Antibody Fv against a bacterial carrier domain-containing protein: design notes

The target is a carrier domain-containing protein from Bacteria.

Target sequence: MTAPSADILRNDVDEIIRRIRPDFKGEIKDADRLREDIGLDSLHAMELLSAVTEKYELDVDIEEVQEVKTVGDVVNFLTTTMG
Starting design, heavy chain then light chain, each numbered sequentially: VH: EVQLVESGGGLVQPDGSLRLSCAVSGYKRIYFIFINWIRQTPGKGLEWVASVLGFWFQDYNPSVKGRITISRDGSKNTFYLQMNSLRAEDTAVYYCAKPDFSGRYFRFVVWGQGTLVTVSS VL: DIQLTQSPSSLSASVGDRVTITCRASKSISGGDHNYLNWYQQKPGRAPKLLIYAASRLSSGVPSRFSGSGSGTHFTLTISSLQPEDFATYYCQQLYGDFFTFGQGTKVEIK

A model of the two together, with the target as the first chain:
């Protein structure tokens, strides 16, 4: 699988977030914190991880990455894992 | 097969502290580690206490928020539930549970045997 | 938060009986085509064991005499022909709200 660009990954992450939180109305920004700004709980976060790992067929140990708190951190995680 | 073993329960005085452990074994590869603490009070049934998803999220039942924290050791195989300012209502058997999931079908399939915490006045 | 109320709280039954347990949610726990409701069995001194997930899906290794149905706020667990190993306490659990909650339990006893 060819590694998508960061822009493509960001669009995919945005689509998944919109699906999980259809009530979120604001613009999604890299600095938005998944919990405090987007409003994800643990189940939402698990859905996000499941969706991205399924879409890109990822085989990752989440313990091997830095703390993931923002939308930008998710994209960086994907870029690093696929890179 | 994955196994969870709780330990660290015991008798503690009100306003005291206790740290429970959840040891994970039989897991070839740690992936989306989502550990949940669930307690059962005598005569009352089951209550969710806290969750941790990797380094990403920690969630706590409002009834225990501020008094309870989850952590793990650097070896990745043991999770801790640190309980402070303990009250009589915290007396329970504490289980750790790990879900299995496939898309939308999230459910708790692996449970430990439980460890008893008694807060005596 | 979402409260789950089970009925009955306890029941007595004989081997071979059909048993039905209900779980009522204080608000809908369905979204899209998914029902966020699981059923567990617990025997004394043991951890809960998953029976049914997504309201109606049988967990691996669970006998086919167990079944679940329902949506929205009303769900049922049915045991079509009660066996000796089925005498236990049964709990429903929701995963829709901000945090997980459980029903108060239904104890199934031998008559």
């Amino acid at each position: 699988m060819t590694a998508p660009s960061a822009d493509i990954l960001r669009n995919d992450v945005d689509e998944i977030i919109r699906r999980i939180r259809p009530d979120f109305k604001g613009e999604i920004k890299d600095a938005d914190r998944l919990r405090e700004d987007i409003g994800l709980d643990s189940l939402h976060a698990m859905e996000l991880l499941s969706a991205v790992t399924e879409k890109y067929e990822l085989d990752v140990d989440i313990e091997e990455v830095q703390e993931v708190k923002t939308v930008g951190d998710v994209v960086n995680f994907l870029t690093t894992t696929m890179g | 097969e994955v196994q969870l073993v709780e330990s660290g329960g015991g008798l503690v005085q009100p306003d005291g502290s206790l740290r429970l452990s959840c040891a994970v074994s039989g897991y070839k590869r740690i992936y989306f580690i989502f550990i949940n603490w669930i307690r059962q009070t005598p005569g009352k049934g089951l209550e969710w206490v806290a969750s941790v998803l990797g380094f990403w999220f920690q969630d706590y039942n409002p009834s225990v928020k501020g008094r309870i924290t989850i952590s793990r050791d650097g070896s990745k195989n043991t999770f801790y539930l640190q309980m402070n300012s303990l009250r009589a209502e915290d007396t329970a058997v504490y289980y750790c549970a790990k879900p299995d999931f496939s898309g939308r079908y999230f459910r708790f399939v692996v449970w430990g045997q439980g460890t008893l915490v008694t807060v005596s006045s | 938060d979402i409260q789950l109320t089970q009925s009955p709280s306890s029941l007595s039954a004989s081997v071979g009986d059909r048993v039905t347990i209900t779980c009522r949610a204080s608000k809908s726990i369905s979204g899209g085509d998914h029902n966020y409701l699981n059923w567990y069995q617990q025997k004394p001194g043991r951890a809960p064991k998953l029976l049914i997930y997504a309201a109606s899906r049988l967990s691996s290794g669970v006998p086919s005499r167990f079944s679940g149905s329902g949506s929205g706020t009303h769900f049922t667990l049915t045991i079509s022909s009660l066996q000796p190993e089925d005498f236990a306490t049964y709990y429903c659990q929701q995963l829709y709200g901000d945090f997980f909650t459980f029903g108060q339990g239904t104890k199934v006893e031998i008559k």

Nothing here has been measured in the lab: the structures, and the call on what each mutation does, both come from a structure prediction model's own rating of the interface.

1. Introduced into the parent sequence, here the starting design, heavy isoleucine 33 to tyrosine and heavy serine 51 to threonine produce a predicted loss in binding to the target. The parent sequence stays as it is. Ile33, in the first heavy CDR loop, lies against target Glu63, and Ser51, in the second, only grazes target Ser42. With both mutations the model settles on no reliable pose, so the new contacts cannot be read. Both new side chains are larger, and one or both may crowd a close fit, but the pair does not show which matters more.

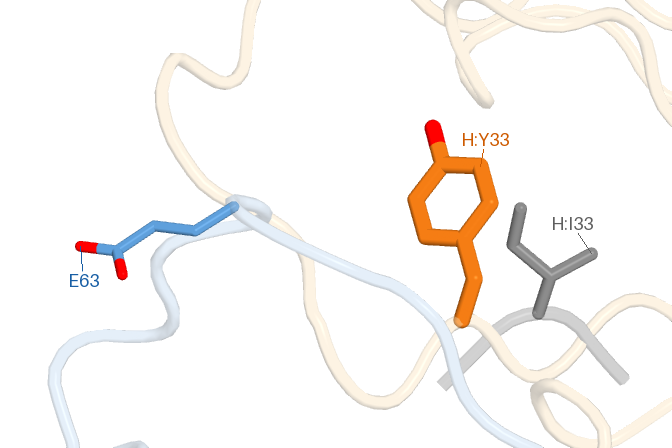
Close-up of heavy isoleucine 33 to tyrosine with target Glu63; the old side chain is gray, the new one orange and the target's residue blue. Only one of the repeated predictions is pictured each time, with dashes for its possible hydrogen bonds; the description keeps to bonds found in a majority of the models.

2. Introducing heavy tyrosine 31 to lysine and heavy proline 99 to leucine into the binder raises its predicted affinity for the target by a large margin. This design becomes the parent sequence. Tyr31, in the first heavy CDR loop, has only a light contact with target Asp61; Lys31 lies loosely beside Asp59, Val60 and Asp61. Pro99, in the third loop, has no steady contact, while Leu99 lightly meets target Leu43. Elsewhere, heavy Leu53 gains Ile62 and heavy Trp56 gains Ala45 and Val65, while Ile33 loses Glu63 and Phe57 loses Leu34. A positive charge next to two aspartates is a plausible source of the gain, though Leu99 may share in it.

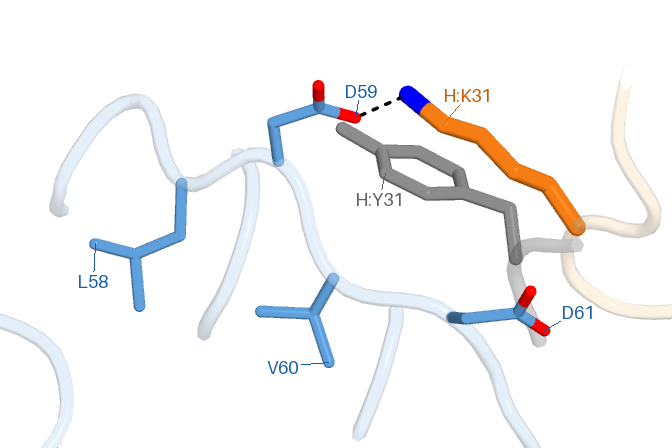
Close-up of heavy tyrosine 31 to lysine with target Leu58, Asp59, Val60 and Asp61.

3. The mutant carrying heavy phenylalanine 55 to alanine and light glycine 31 to arginine is classified, by prediction, as strongly affinity-reducing. The parent sequence is kept. Phe55, in the second heavy CDR loop, covers target Glu63 and Gln66; Ala55 has only faint contacts with Val65, Gln66, Glu67 and Val68. Gly31, in the first light CDR loop, touches nothing steadily, whereas Arg31 forms a salt bridge with target Glu47. Around them, heavy Phe34 loses Leu43, and Trp56 loses Ala45 and its hydrogen bond to the backbone of Val68. The new salt bridge evidently does not make up for whatever is lost, and the contacts do not say which mutation is responsible.

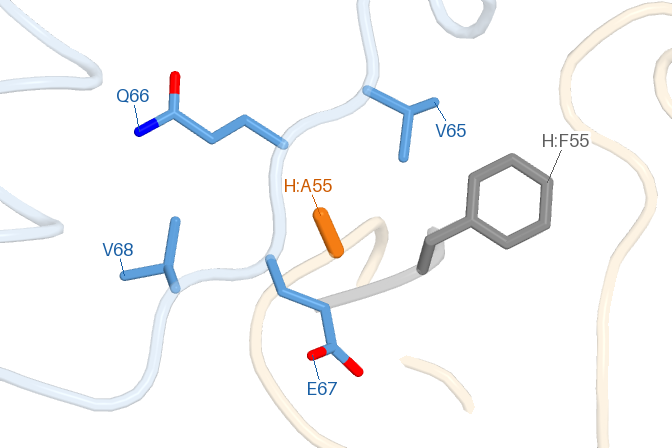
Close-up of heavy phenylalanine 55 to alanine with target Val65, Gln66, Glu67 and Val68, the old binder laid onto the new pose.

4. Introduced into the parent sequence, heavy glutamine 58 to methionine and heavy phenylalanine 101 to methionine produce a large predicted loss in binding to the target. The parent sequence does not change. Gln58, in the second heavy CDR loop, makes a hydrogen bond to target Arg35 through its backbone; Met58 keeps only a slight contact there. Phe101, in the third loop, sits against Met46, Glu47 and Ser50, while Met101 sits against Leu49 and Ser50. Heavy Phe32 also loses Met46, and Leu53 loses Ile62. Methionine is greasy but lacks a flat aromatic ring, which may be part of the cost at 101.

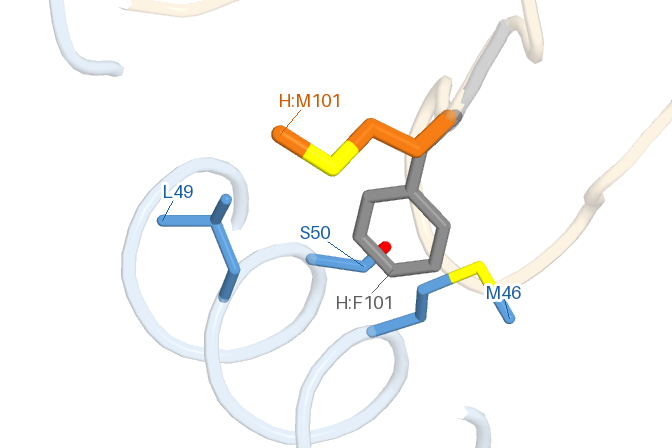
Close-up of heavy phenylalanine 101 to methionine with target Met46, Leu49 and Ser50, the old binder laid onto the new pose.

5. Introducing heavy phenylalanine 55 to tyrosine and heavy phenylalanine 106 to methionine into the binder lowers its predicted affinity for the target. The parent sequence carries on. Phe55 covers target Glu63 and Gln66, but Tyr55 has just a weak contact with Gln66. Phe106, in the third heavy CDR loop, reaches Leu43, Met46 and Glu47; Met106 holds on to Leu43 alone. Both positions give up contact, so the loss may come from either or both.

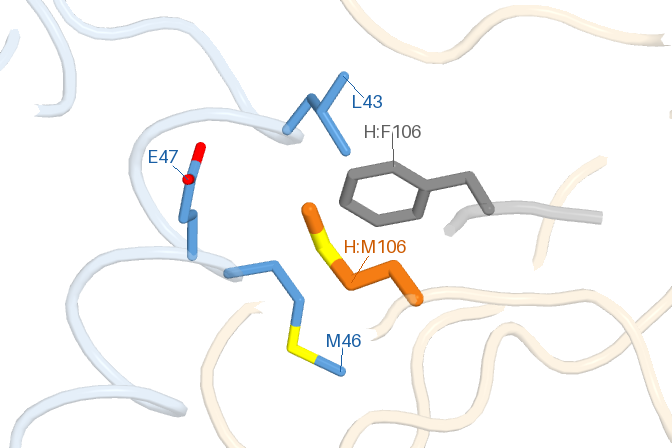
Close-up of heavy phenylalanine 106 to methionine with target Leu43, Met46 and Glu47.

6. The mutant with heavy phenylalanine 34 to tyrosine and heavy phenylalanine 106 to isoleucine is classified as strongly affinity-reducing, again as a prediction. The parent sequence remains in place. Phe34, in the first heavy CDR loop, lies against target Ser42, Leu43 and Met46. Tyr34 keeps all three and adds hydrogen bonds to Ser42 and to the backbone of Leu43. Ile106 keeps Leu43 but drops Met46 and Glu47. More hydrogen bonds do not bring a better result here; the smaller, non-aromatic side chain at 106 is one possible reason.

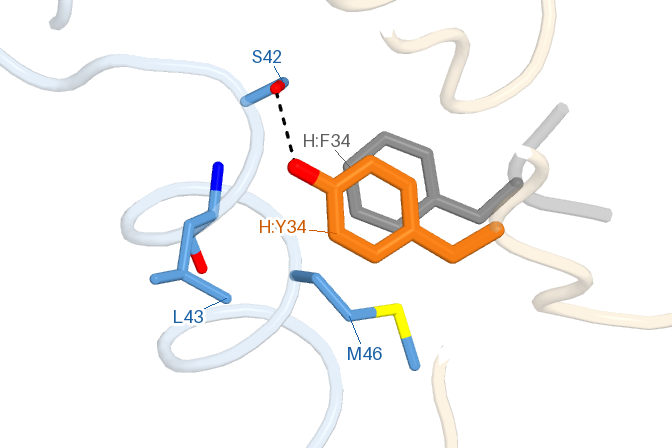
Close-up of heavy phenylalanine 34 to tyrosine with target Ser42, Leu43 and Met46.

7. Introduced into the parent sequence, heavy glycine 54 to aspartate and heavy phenylalanine 57 to tyrosine produce a large predicted loss in binding to the target. The parent sequence is unchanged. Both residues sit in the second heavy CDR loop. Gly54 lightly meets target Ile62, and Asp54 presses more fully against it. Phe57 contacts Arg35, Leu40, Asp41, Ser42 and Ala45; Tyr57 keeps all of these but Leu40. Nearby, Leu53 loses Ile62. Setting a charged aspartate against a greasy isoleucine is a likely cost, although the tyrosine may contribute too.

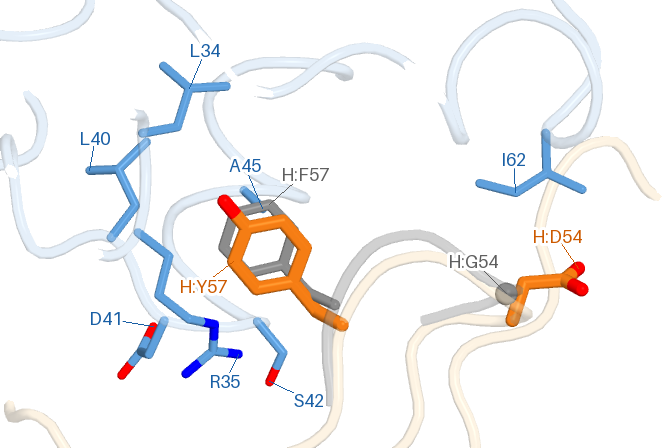
Close-up of heavy phenylalanine 57 to tyrosine and glycine 54 to aspartate with target Leu34, Arg35, Leu40, Asp41, Ser42, Ala45 and Ile62.

8. Introducing heavy phenylalanine 32 to leucine and heavy phenylalanine 57 to leucine into the binder lowers its predicted affinity for the target by a wide margin. The parent sequence stands. Phe32, in the first heavy CDR loop, rests on target Met46, Leu49 and Thr53. Phe57 has the broad set of contacts described above, from Arg35 to Ala45. The model gives the double mutant no dependable pose, so what replaces these contacts is unknown. Leucine is smaller than phenylalanine and has no ring, so it probably covers less of the target, most noticeably where Phe57 touches five residues.

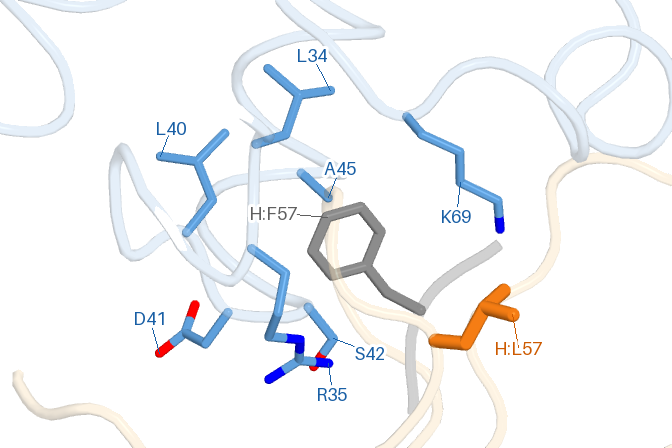
Close-up of heavy phenylalanine 57 to leucine with target Leu34, Arg35, Leu40, Asp41, Ser42, Ala45 and Lys69, the variant laid onto the earlier design's pose.

9. The mutant with heavy phenylalanine 34 to leucine and heavy phenylalanine 101 to leucine is classified, on prediction, as strongly affinity-reducing. The parent sequence is retained. Leu34 gives up Ser42, Leu43 and Met46 and touches Leu49 instead. Leu101 keeps Met46, exchanges its other side-chain contacts for Leu49, and gains a backbone hydrogen bond to Ser50. The whole binder shifts on the target, with Phe32 losing Met46, Leu53 losing Ile62 and Trp56 losing Ala45. Two aromatic rings are removed at once, which may leave the loops less well anchored.

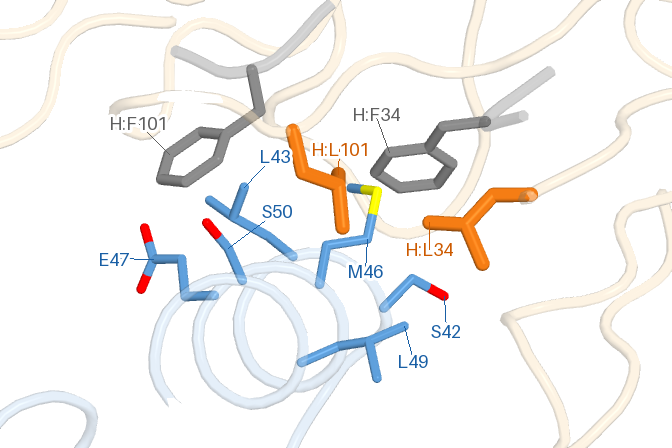
Close-up of heavy phenylalanine 101 to leucine and phenylalanine 34 to leucine with target Ser42, Leu43, Met46, Glu47, Leu49 and Ser50.

10. Introduced into the parent sequence, heavy phenylalanine 32 to isoleucine and heavy phenylalanine 55 to alanine produce a predicted gain in binding to the target. This design is now the parent sequence. Ile32 keeps target Met46 and Leu49 and lets go of Thr53; Ala55 keeps Gln66 and lets go of Glu63. Elsewhere, Lys31 settles against Asp61, and Gly103 in the third heavy loop gains a backbone hydrogen bond to Ser50, while Phe101 loses Glu47. The smaller side chains may let neighboring residues sit closer. Alanine 55 also appears in design 3, with a poor result, so its effect seems to depend on what accompanies it.

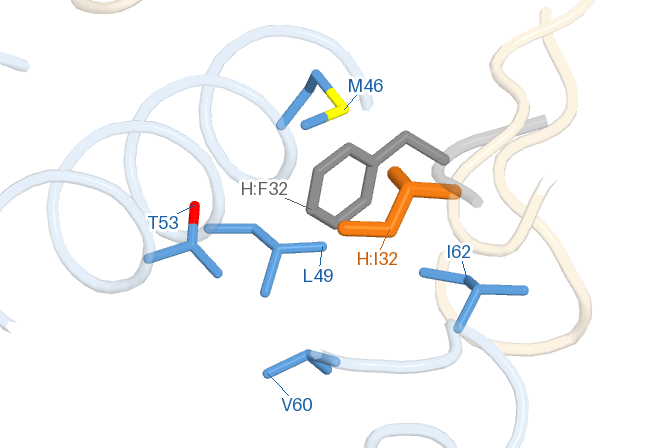
Close-up of heavy phenylalanine 32 to isoleucine with target Met46, Leu49, Thr53, Val60 and Ile62.

11. Introducing heavy tryptophan 56 to glutamate and light aspartate 98 to glutamate into the binder lowers its predicted affinity for the target by a large amount. The parent sequence holds. Trp56, in the second heavy CDR loop, covers target Ala45, Leu49, Val65 and Gln66, and its side chain hydrogen-bonds to the backbone of Val65 and Val68. Light Asp98, in the third light loop, sits near target Asp41, which has the same charge. The mutant has no trustworthy pose. Glutamate cannot replace the broad, greasy surface of tryptophan, which probably accounts for much of the loss.

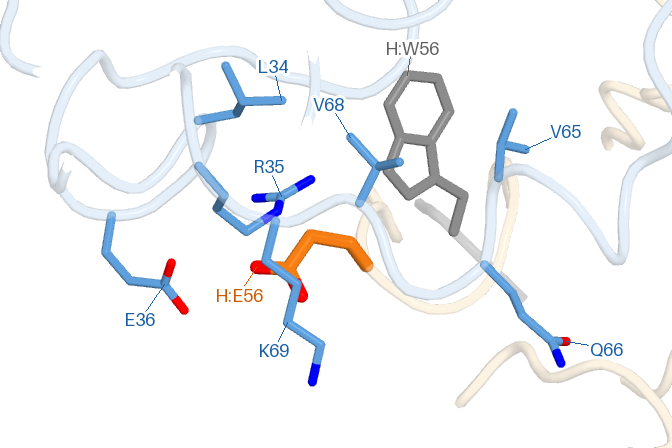
Close-up of heavy tryptophan 56 to glutamate with target Leu34, Arg35, Glu36, Val65, Gln66, Val68 and Lys69.

12. The mutant with heavy aspartate 59 to glycine and light tyrosine 96 to phenylalanine is classified as strongly affinity-reducing, by prediction. The parent sequence is not replaced. Asp59, in the second heavy CDR loop, forms a salt bridge with target Arg35, lies against Asp41, and hydrogen-bonds to both the side chain and the backbone of Ser42. Light Tyr96 has no steady contact with the target. No pose for the mutant can be relied on. Glycine has no side chain to pair with Arg35, so position 59 is the likelier source of the loss.

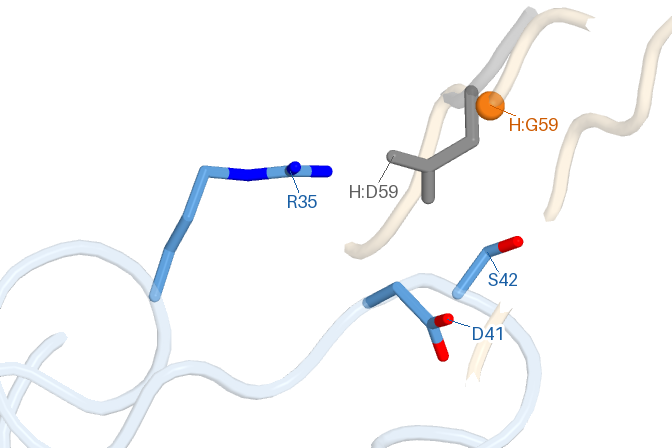
Close-up of heavy aspartate 59 to glycine with target Arg35, Asp41 and Ser42, the variant laid onto the earlier design's pose.

13. Introduced into the parent sequence, heavy phenylalanine 34 to isoleucine and heavy aspartate 59 to serine produce a large predicted loss in binding to the target. The parent sequence stays. Ile34 leaves Ser42, Leu43 and Met46 and only skims Leu49. Ser59 keeps a hydrogen bond to Ser42 but loses the salt bridge with Arg35. The binder moves as a whole, and the salt bridges from Arg29 to Asp61 and from Lys31 to Asp59 disappear. Serine is polar but uncharged, so it cannot stand in for aspartate opposite an arginine; the change at 34 may add to the damage.

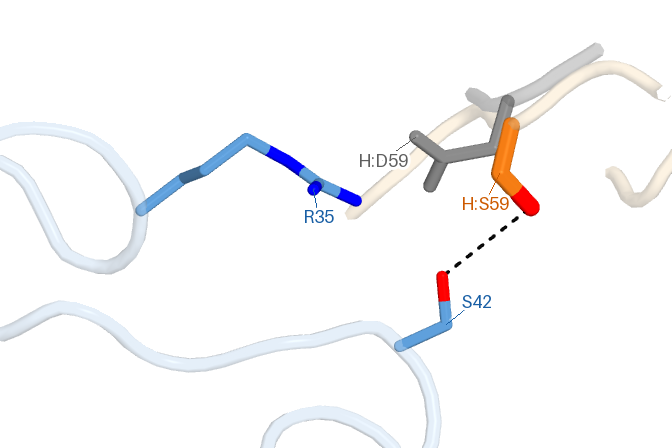
Close-up of heavy aspartate 59 to serine with target Arg35 and Ser42, the old binder laid onto the new pose.

14. Introducing heavy serine 51 to threonine and heavy phenylalanine 106 to valine into the binder lowers its predicted affinity for the target substantially. The parent sequence is kept. Ser51 makes just a slight contact with target Ser42. In this parent sequence Phe106 lies against Met46, Glu47 and Ser50. The model offers no firm pose for the pair. Valine is much smaller than phenylalanine and probably leaves part of that surface uncovered.

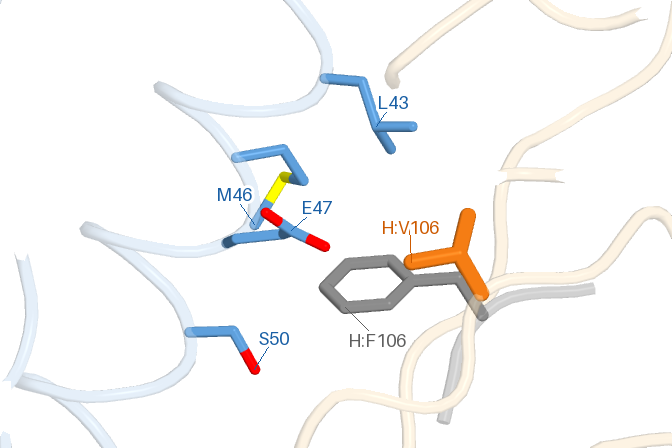
Close-up of heavy phenylalanine 106 to valine with target Leu43, Met46, Glu47 and Ser50, the variant laid onto the earlier design's pose.

15. The mutant with heavy aspartate 59 to alanine and heavy phenylalanine 106 to isoleucine is classified, as a prediction, as strongly affinity-reducing. The parent sequence does not move. Asp59 brings its salt bridge with Arg35 and its hydrogen bonds to Ser42; Phe106 brings contact with Met46, Glu47 and Ser50. The model's pose for the mutant is too uncertain to show what remains. Alanine can neither pair with an arginine nor hydrogen-bond through its side chain, a probable part of the loss.

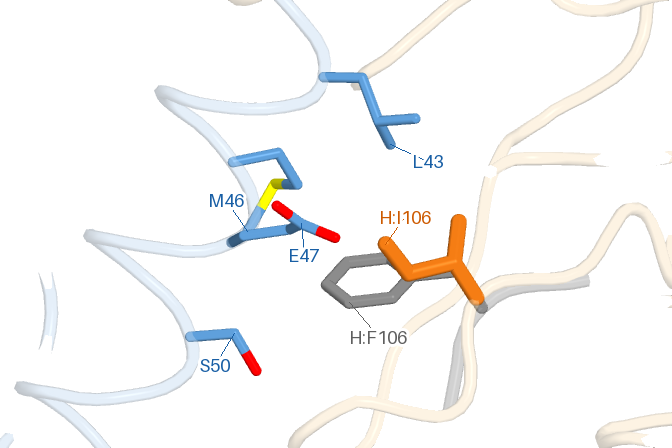
Close-up of heavy phenylalanine 106 to isoleucine with target Leu43, Met46, Glu47 and Ser50, the variant laid onto the earlier design's pose.

16. Introduced into the parent sequence, heavy lysine 31 to glycine and heavy leucine 53 to serine produce a large predicted loss in binding to the target. The parent sequence survives. Lys31 contacts target Asp59, Val60 and Asp61, with a salt bridge to Asp59 and a backbone-to-backbone hydrogen bond with Ile62. Leu53, in the second heavy CDR loop, nestles against Ala45, Met46 and Ile62. The mutant's pose is unreliable. One mutation removes a charge that suits the aspartates and the other a greasy contact, and either could weigh on the result.

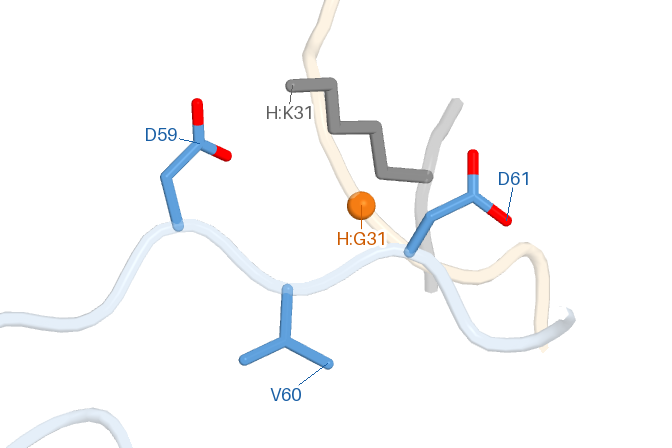
Close-up of heavy lysine 31 to glycine with target Asp59, Val60 and Asp61, the variant laid onto the earlier design's pose.

17. Introducing heavy leucine 53 to aspartate and heavy phenylalanine 101 to alanine into the binder lowers its predicted affinity for the target by a large margin. The parent sequence goes on unchanged. Leu53 has the greasy neighbors just described, and Phe101 lies against Met46 and Ser50. The mutant yields no pose worth reading. A charged side chain among Ala45, Met46 and Ile62 is a poor match, and alanine at 101 leaves little to cover Met46.

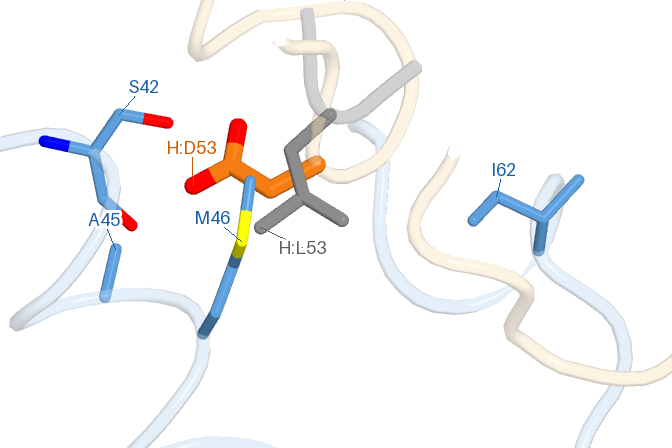
Close-up of heavy leucine 53 to aspartate with target Ser42, Ala45, Met46 and Ile62.

18. The mutant with heavy leucine 53 to tryptophan and heavy tryptophan 56 to tyrosine is classified as strongly affinity-reducing, on prediction. The parent sequence is retained. Trp53 keeps Ala45 and Met46, adds Leu49 and Val65, and loses Ile62. Tyr56 abandons the old site of Trp56 for Arg35 and Lys69, with a hydrogen bond to Glu36. The pose shifts, and the Arg29 salt bridge with Asp61 is lost along with Lys31's contacts with Asp59 and Val60. The bulkier side chain at 53 may push the loop out of place.

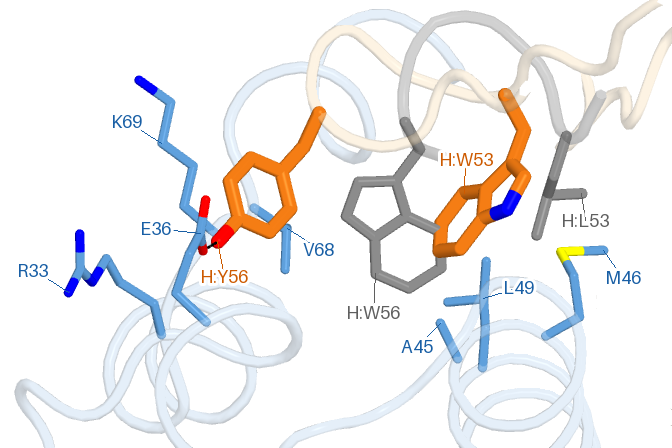
Close-up of heavy tryptophan 56 to tyrosine and leucine 53 to tryptophan with target Arg33, Glu36, Ala45, Met46, Leu49, Val68 and Lys69.

The best design overall is number 10, predicted to be far better than the starting design. It carries heavy Lys31, Ile32, Ala55 and Leu99.

Final sequence: VH: EVQLVESGGGLVQPDGSLRLSCAVSGYKRIKIIFINWIRQTPGKGLEWVASVLGAWFQDYNPSVKGRITISRDGSKNTFYLQMNSLRAEDTAVYYCAKLDFSGRYFRFVVWGQGTLVTVSS VL: DIQLTQSPSSLSASVGDRVTITCRASKSISGGDHNYLNWYQQKPGRAPKLLIYAASRLSSGVPSRFSGSGSGTHFTLTISSLQPEDFATYYCQQLYGDFFTFGQGTKVEIK

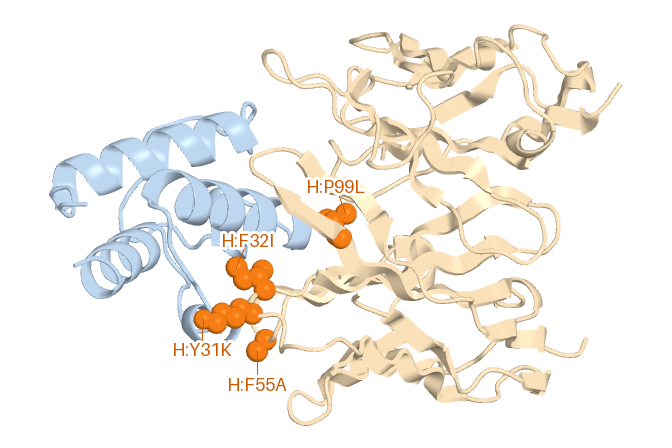
The whole final complex, target pale blue and binder pale orange, with the side chains that differ from the start as orange spheres.

What this target wants from a binder

Every design here changes two residues at once, so these lessons are leanings in the predictions, not isolated effects. The heavy chain carries nearly all of the interface. The predictions favor phenylalanine at heavy 34, 57, 101 and 106, against a surface centered on target Ser42, Leu43, Ala45 and Met46; every replacement at these positions, greasy or polar, belongs to a losing pair. They favor leucine at 53, where serine, aspartate and tryptophan all appear in losing pairs, and tryptophan at 56, where glutamate and tyrosine do.

Charge matters at two places. Aspartate at 59 faces target Arg35 and Ser42, and glycine, serine and alanine all coincide with large predicted losses. Lysine at 31 suits target Asp59 and Asp61, and arginine at 29 also pairs with Asp61.

Not every position wants bulk. Isoleucine at 32 and alanine at 55 arrive together in a predicted gain, though leucine at 32 and alanine at 55 each also occur in a losing pair. Things to avoid, with the same doubt, are aspartate at 53 or 54, near greasy target residues, and threonine at 51, which is in two losing pairs. On the light chain, Phe100 touches target Leu43 and is never varied, and none of the three light-chain mutations appears in a predicted gain.